# Mutating a nanobody against a copper-exporting ATPase

Target, from an archaeal putative copper-exporting P-type ATPase A: MSKIKLTIEGMHCASCASNVERAVKKVRGVKDVTVSLMTNKCFVEMENADKEEIKKAVSKVGYKVVEVEE

Starting nanobody: QVQLVESGGGLVQAGGSLRLSCAASGRTDITYAMGWFRQAPGKEREFVAAIRLIDGSTYYADSVKGRFTISRDNAKNTVYLQMNSLKPEDTAVYYCAAMNLVTSRLSREEYYAYWGQGTQVTVSS

The predicted pose of the binder on its target:
């Protein structure tokens, strides 16, 4: 089980954050997702998940990952 | 940045009913869910019920399903817990809590950032 933290630009409401949570949760290997509007962070718990697929999932719903921390 | 004030606790006989209220103020625009937890003396705090504020969906601990109902009044930023068919085992301090995290895990205590001071509910036999 590994964890990463994404900083995401463009989330301004709960619906925005909910779209990100749903999109990232669908990526293979992602086990849990929480999204904070207060800090613009997305916290991902995963096993054998591809970080680039996670970033792509966020981009696909209209938001930008500007930082990834492990 | 979210303040929570509980009210409605008290003493009630077994089989009775009680309604708890939790008024939220401050940054309520970023609050994703609100819920109730309870802690009986000598026990760990446990999840009771939660409501997701964006769509009104509700979640209950198995021990209270069918007896307790969580509801909301968005205009007042207030969440209610209607407790029916109360049992002595429901005796506890009831805490209102709020999370500003978006998650499918609404029963996870660690995801709630804001907590009220608690209100005592005592159910006598």

The site on the target spans helix residues Ala14, Ala17, Ser18 and Glu21, strand residues Asp32 to Ser36 and Glu45, and loop residues His12, Cys13, Leu37 and Met38. Numbering is sequential along each chain, and residues are the nanobody's unless marked as the target's.

Every structure and outcome here is a computed prediction, with no laboratory measurement behind it. Each round is compared with the current lead, initially the starting nanobody.

## 1. Asparagine 100 to proline

Asn100, in CDR3, only grazes target residues Val35 to Met38. What is the expected effect on binding?

Result: Binding is expected to improve, making this the current lead. Pro100 forms a backbone hydrogen bond with target Leu37 and rests against target Met38, perhaps because its ring steadies the loop. Arg27 and Asp29 gain hydrogen bonds to the target backbone at His12 and Ala14, and Tyr114 reaches target Met38, while Ile30 and Tyr111 lose contacts.

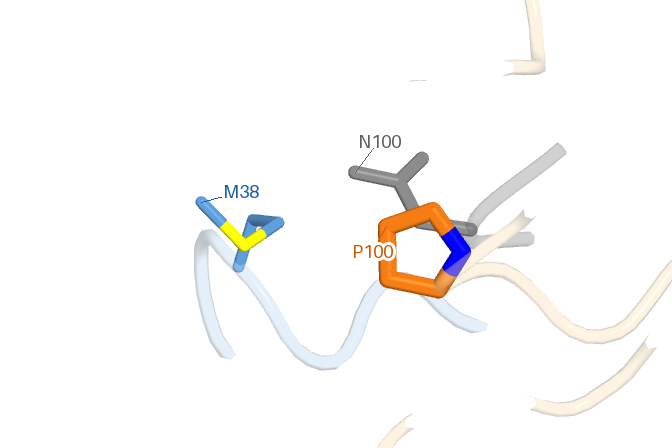
Asparagine 100 to proline beside target Met38, with the old side chain gray, the new one orange and the target blue. Only one of the repeated predictions is pictured each time, with dashes for its possible hydrogen bonds; the text goes by what most predictions agree on, which may be fewer bonds.

## 2. Threonine 103 to serine

Thr103, in CDR3, brushes target Val33 and Thr34. What follows for target engagement?

Result: Probably no change, so the lead stays. Ser103 packs against target Thr34, Ser104 hydrogen-bonds to target Asp32, and Arg105 pairs with target Glu45. These additions bring no evident benefit.

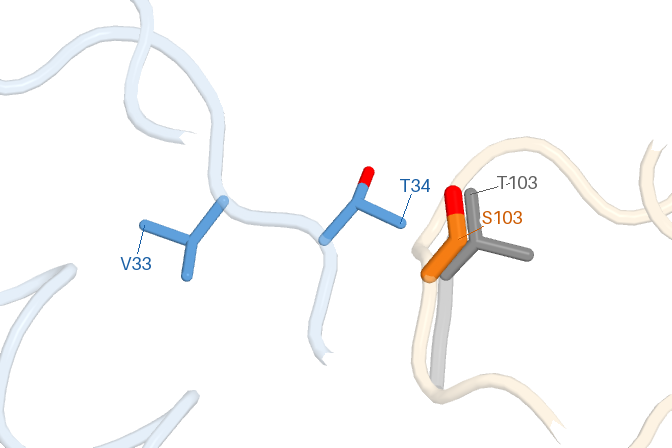
Threonine 103 to serine beside target Val33 and Thr34.

## 3. Proline 100 to aspartate

Pro100 engages target Leu37 and Met38. Does the mutant attach better?

Result: No, it is predicted to attach less well. Asp100 still meets target Met38, but the backbone hydrogen bond disappears. A charged group may suit this hydrophobic spot poorly.

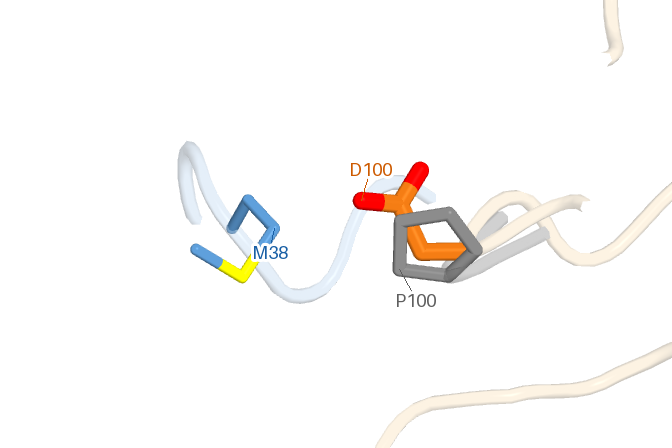
Proline 100 to aspartate beside target Met38.

## 4. Threonine 31 to isoleucine, arginine 105 to lysine

Thr31, in CDR1, skims target Ala14, and Arg105, in CDR3, forms a salt bridge with target Asp32. How should binding respond?

Result: Stronger binding is expected, and both mutations are carried forward. Ile31 remains peripheral and Lys105 keeps the salt bridge. Thr103 now packs against and hydrogen-bonds to target Thr34, while Tyr114 leaves target Met38. The strand contacts may explain the gain, but neither mutation can be credited alone.

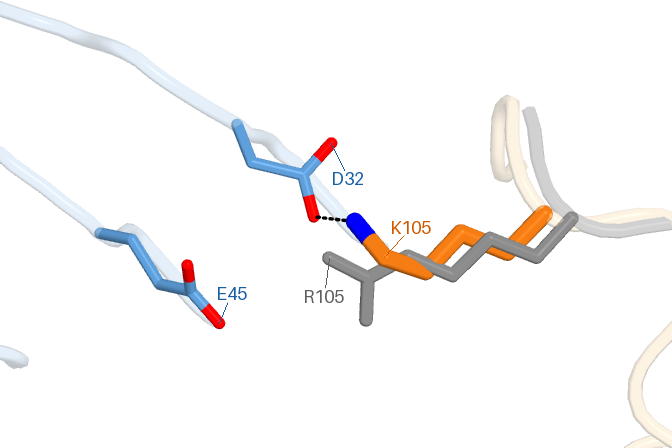
Arginine 105 to lysine beside target Asp32 and Glu45.

## 5. Proline 100 to arginine

Pro100 lies against target Met38 and bonds to the backbone of target Leu37. What happens to engagement?

Result: It is probably much weaker. No reliable binding arrangement emerges, which suggests that a long, charged side chain fits badly here.

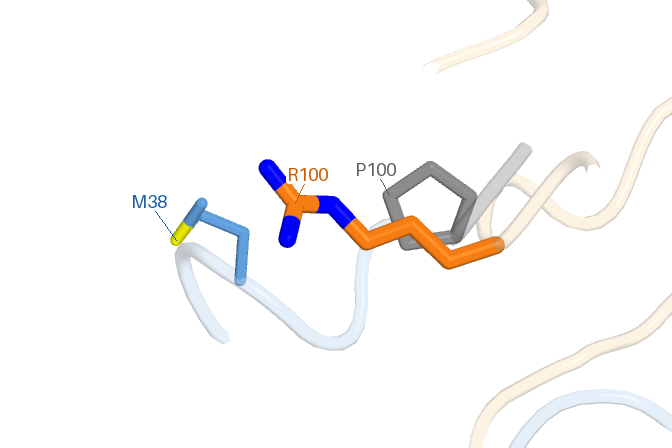
Proline 100 to arginine beside target Met38.

## 6. Leucine 101 to threonine

Leu101, in CDR3, covers target Thr34 and Ser36. Is attachment improved?

Result: Yes, it is predicted to improve, giving a new lead. Thr101 keeps only the contact with target Ser36, while Tyr111 settles on target Thr34 and Asp29 on target Cys13. A smaller, polar residue may suit this hydroxyl-bearing strand and leave room for the tyrosine.

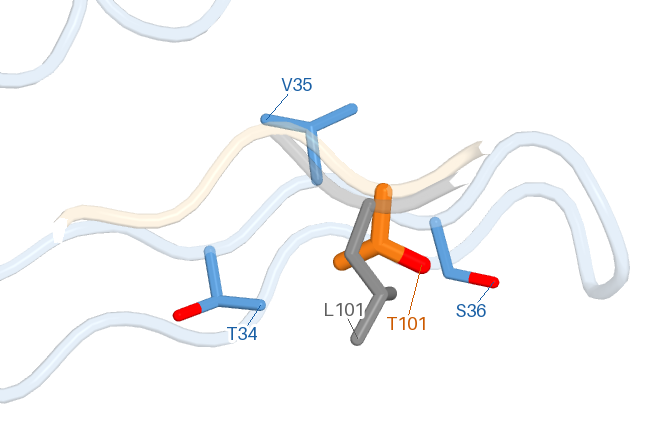
Leucine 101 to threonine beside target Thr34, Val35 and Ser36.

## 7. Methionine 34 to glutamate, threonine 101 to leucine

Met34, in CDR1, has no lasting target contact, and Thr101 touches target Ser36. What effect on binding is expected?

Result: Binding is expected to fall sharply. Leu101 reclaims target Thr34 and Tyr111 loses it, reversing that part of round 6. Glu34 also stays off the target, but this position usually faces a nanobody's core, where a charge could disturb the fold.

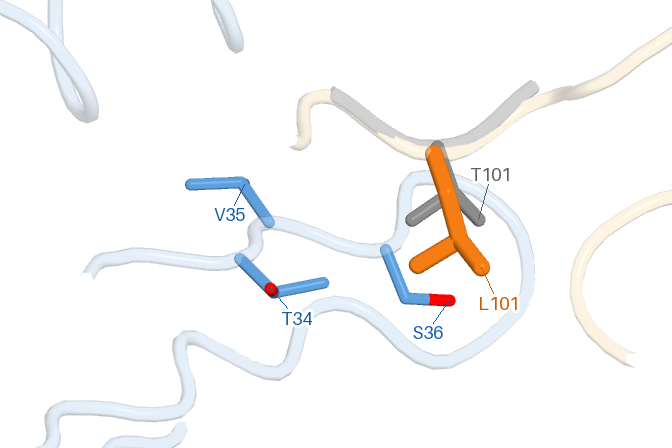
Threonine 101 to leucine beside target Thr34, Val35 and Ser36.

## 8. Aspartate 29 to serine, tyrosine 32 to histidine

In CDR1, Asp29 packs against target Cys13 and shares a backbone hydrogen bond with target Ala14. Tyr32 grazes target Ala14 and Ser18. How does engagement fare?

Result: It is probably far weaker. Ser29 keeps the hydrogen bond but loses target Cys13, and His32 remains marginal. That small change hardly explains so large a drop, and either mutation could be responsible.

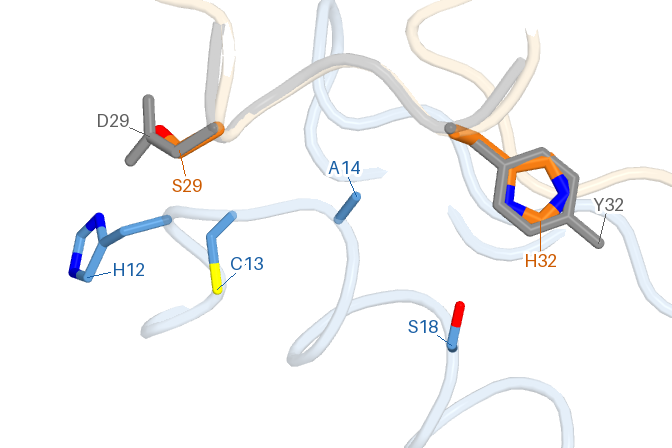
Aspartate 29 to serine and tyrosine 32 to histidine beside target His12, Cys13, Ala14 and Ser18.

## 9. Proline 100 to lysine, threonine 101 to leucine

Together, Pro100 and Thr101 contact target Ser36, Leu37 and Met38. Does the nanobody hold on better?

Result: No, its predicted hold is far weaker, with no dependable placement on the target. Lysine may share arginine's difficulty at 100, though the leucine also undoes an earlier gain.

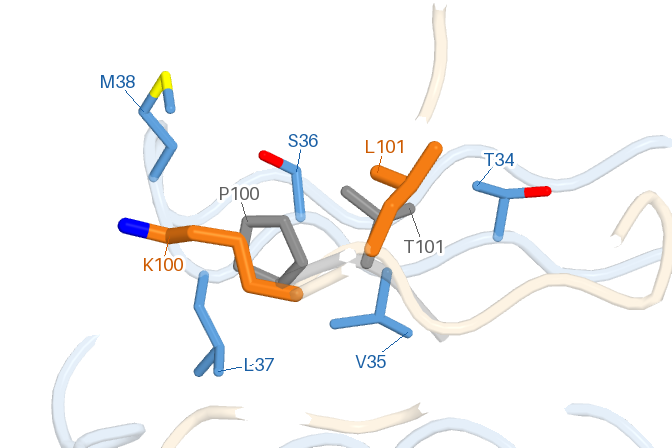
Proline 100 to lysine and threonine 101 to leucine beside target Thr34 to Met38.

## 10. Threonine 101 to proline, valine 102 to proline

Thr101 meets target Ser36. Val102 nestles against target Ala17, Ser18 and Glu21 and forms a backbone hydrogen bond with target Val35. What should this do to binding?

Result: A large loss is expected, and the complex cannot be modelled with confidence. Proline has no backbone NH to donate, and two more prolines may bend CDR3 away from the target's strand.

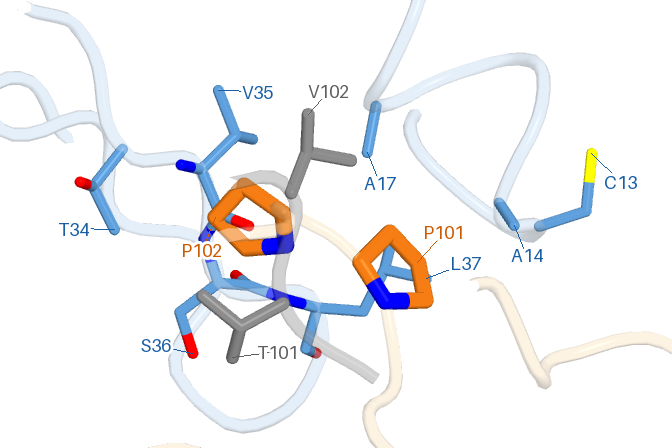
Threonine 101 to proline and valine 102 to proline, overlaid on the lead's pose near target Cys13, Ala14, Ala17 and Thr34 to Leu37.

## 11. Tyrosine 32 to phenylalanine

Tyr32 sits at the fringe of target Ala14 and Ser18. What is the consequence for engagement?

Result: Probably none, and Tyr32 stays. Phe32 makes the same glancing contacts, so the hydroxyl appears dispensable.

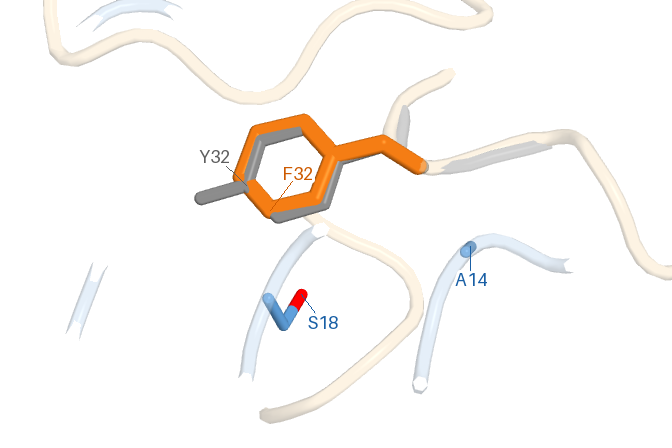
Tyrosine 32 to phenylalanine beside target Ala14 and Ser18.

## 12. Isoleucine 30 to aspartate, serine 104 to lysine

Ile30, in CDR1, leans on target Leu37, while Ser104, in CDR3, brushes target Asp32. Does the pair improve attachment?

Result: No, predicted attachment is much poorer, and no trustworthy pose is found. A charge beside target Leu37 is a plausible cause, but the lysine may also contribute.

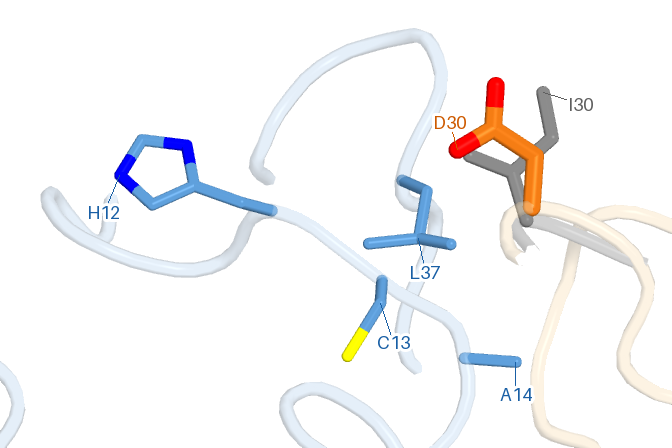
Isoleucine 30 to aspartate beside target His12, Cys13, Ala14 and Leu37.

## 13. Proline 100 to valine, alanine 113 to methionine

Pro100 and Ala113, both in CDR3, touch target Met38, and Pro100 also bonds to target Leu37. How is binding expected to change?

Result: It is expected to weaken. Both replacements reach target Met38, but the backbone hydrogen bond goes, as do the contacts of Asp29 with target Cys13 and Thr101 with target Ser36. Branching or added bulk may shift the loops.

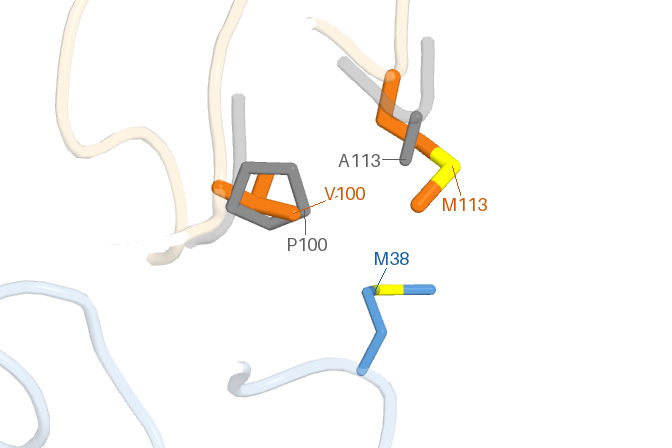
Proline 100 to valine and alanine 113 to methionine beside target Met38.

## 14. Isoleucine 30 to leucine, isoleucine 54 to aspartate

Ile30 rests on target Leu37, and Ile54, in CDR2, skims target Ser18. What becomes of engagement?

Result: It is probably stronger, and both mutations join the lead. Leu30 lightly touches target His12, Cys13, Ala14 and Leu37, while Asp54 has no persistent contact. The contacts do not explain the gain or show which mutation supplies it.

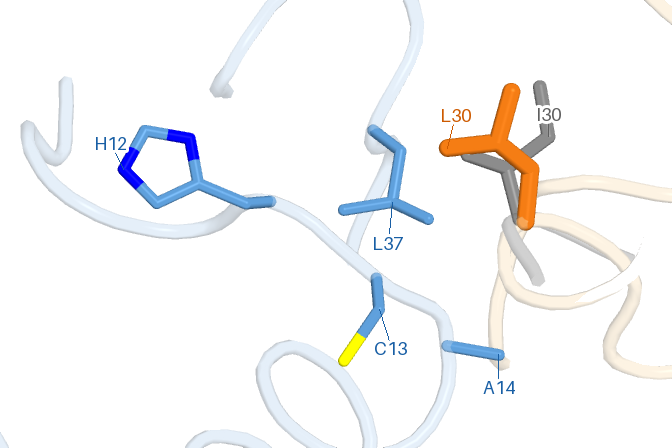
Isoleucine 30 to leucine beside target His12, Cys13, Ala14 and Leu37.

## 15. Aspartate 29 to glutamate

Asp29 contacts target Cys13 and the backbone of target Ala14. Does the longer acid attach better?

Result: No, predicted attachment is about as before, so Asp29 remains. Glu29 preserves both contacts, and Arg27 loses its hydrogen bond to target His12 without apparent cost.

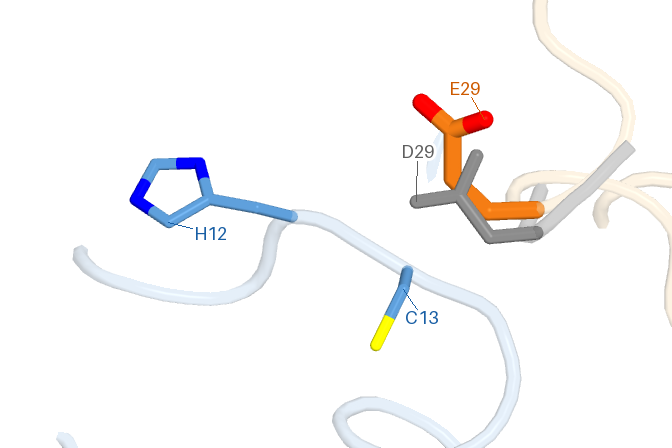
Aspartate 29 to glutamate beside target His12 and Cys13.

## 16. Leucine 30 to glutamine, serine 104 to tryptophan

Leu30 grazes target His12 to Ala14 and Leu37, and Ser104 just reaches target Asp32. What is the expected effect?

Result: Binding is expected to diminish. Gln30 packs against target Leu37 and Trp104 hydrogen-bonds to target Asp32, but Thr103 and Tyr111 both lose target Thr34. Those losses may outweigh the new contacts, though the mutations' effects cannot be separated.

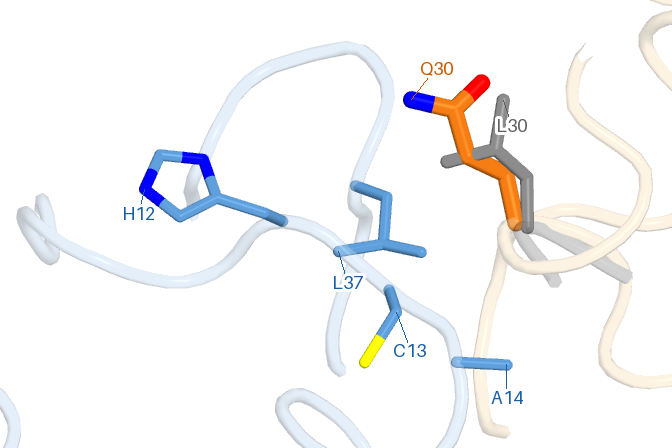
Leucine 30 to glutamine beside target His12, Cys13, Ala14 and Leu37.

## 17. Proline 100 to alanine

Pro100 provides the backbone bond to target Leu37 and packing against target Met38. How does engagement respond?

Result: It is probably unchanged, and Pro100 is retained. Ala100 keeps both contacts, and Tyr114 returns to target Met38. A compact, nonpolar side chain therefore seems to matter more than proline's ring.

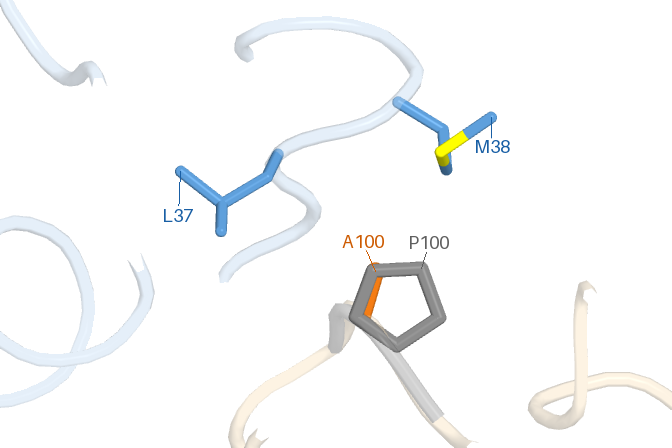
Proline 100 to alanine beside target Leu37 and Met38.

## What the target wants

The best design comes from round 14 and carries Leu30, Ile31, Asp54, Pro100, Thr101 and Lys105. It is predicted to bind far better than the start, with a confidently modelled interface.

Final nanobody: QVQLVESGGGLVQAGGSLRLSCAASGRTDLIYAMGWFRQAPGKEREFVAAIRLDDGSTYYADSVKGRFTISRDNAKNTVYLQMNSLKPEDTAVYYCAAMPTVTSKLSREEYYAYWGQGTQVTVSS

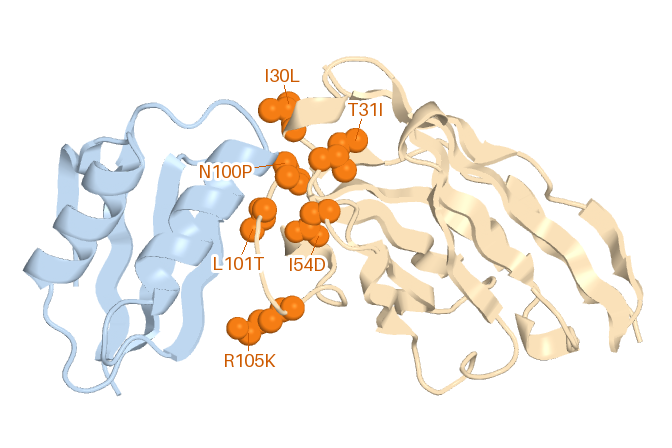
The final complex, with the target pale blue, the nanobody pale orange and side chains that differ from the start as orange spheres.

The predictions favor a CDR3 that follows the target's strand, with backbone hydrogen bonds from position 100 to target Leu37 and from Val102 to target Val35. They prefer proline or alanine at 100 and threonine over leucine at 101. Val102 supplies nonpolar packing against the target's helix, Thr103 and Tyr111 cover target Thr34, and Ala113 meets target Met38. A positive residue at 105 pairs with target Asp32.

In CDR1, the favored designs have aspartate or glutamate at 29 against target Cys13, a hydrophobic residue at 30 near target Leu37, and tyrosine or phenylalanine at 32.

The predictions argue against charge at 100 and consecutive prolines at 101 and 102. Charge at 30 or 34 and bulk at 104 or 113 also warrant caution, though each appears only alongside another mutation.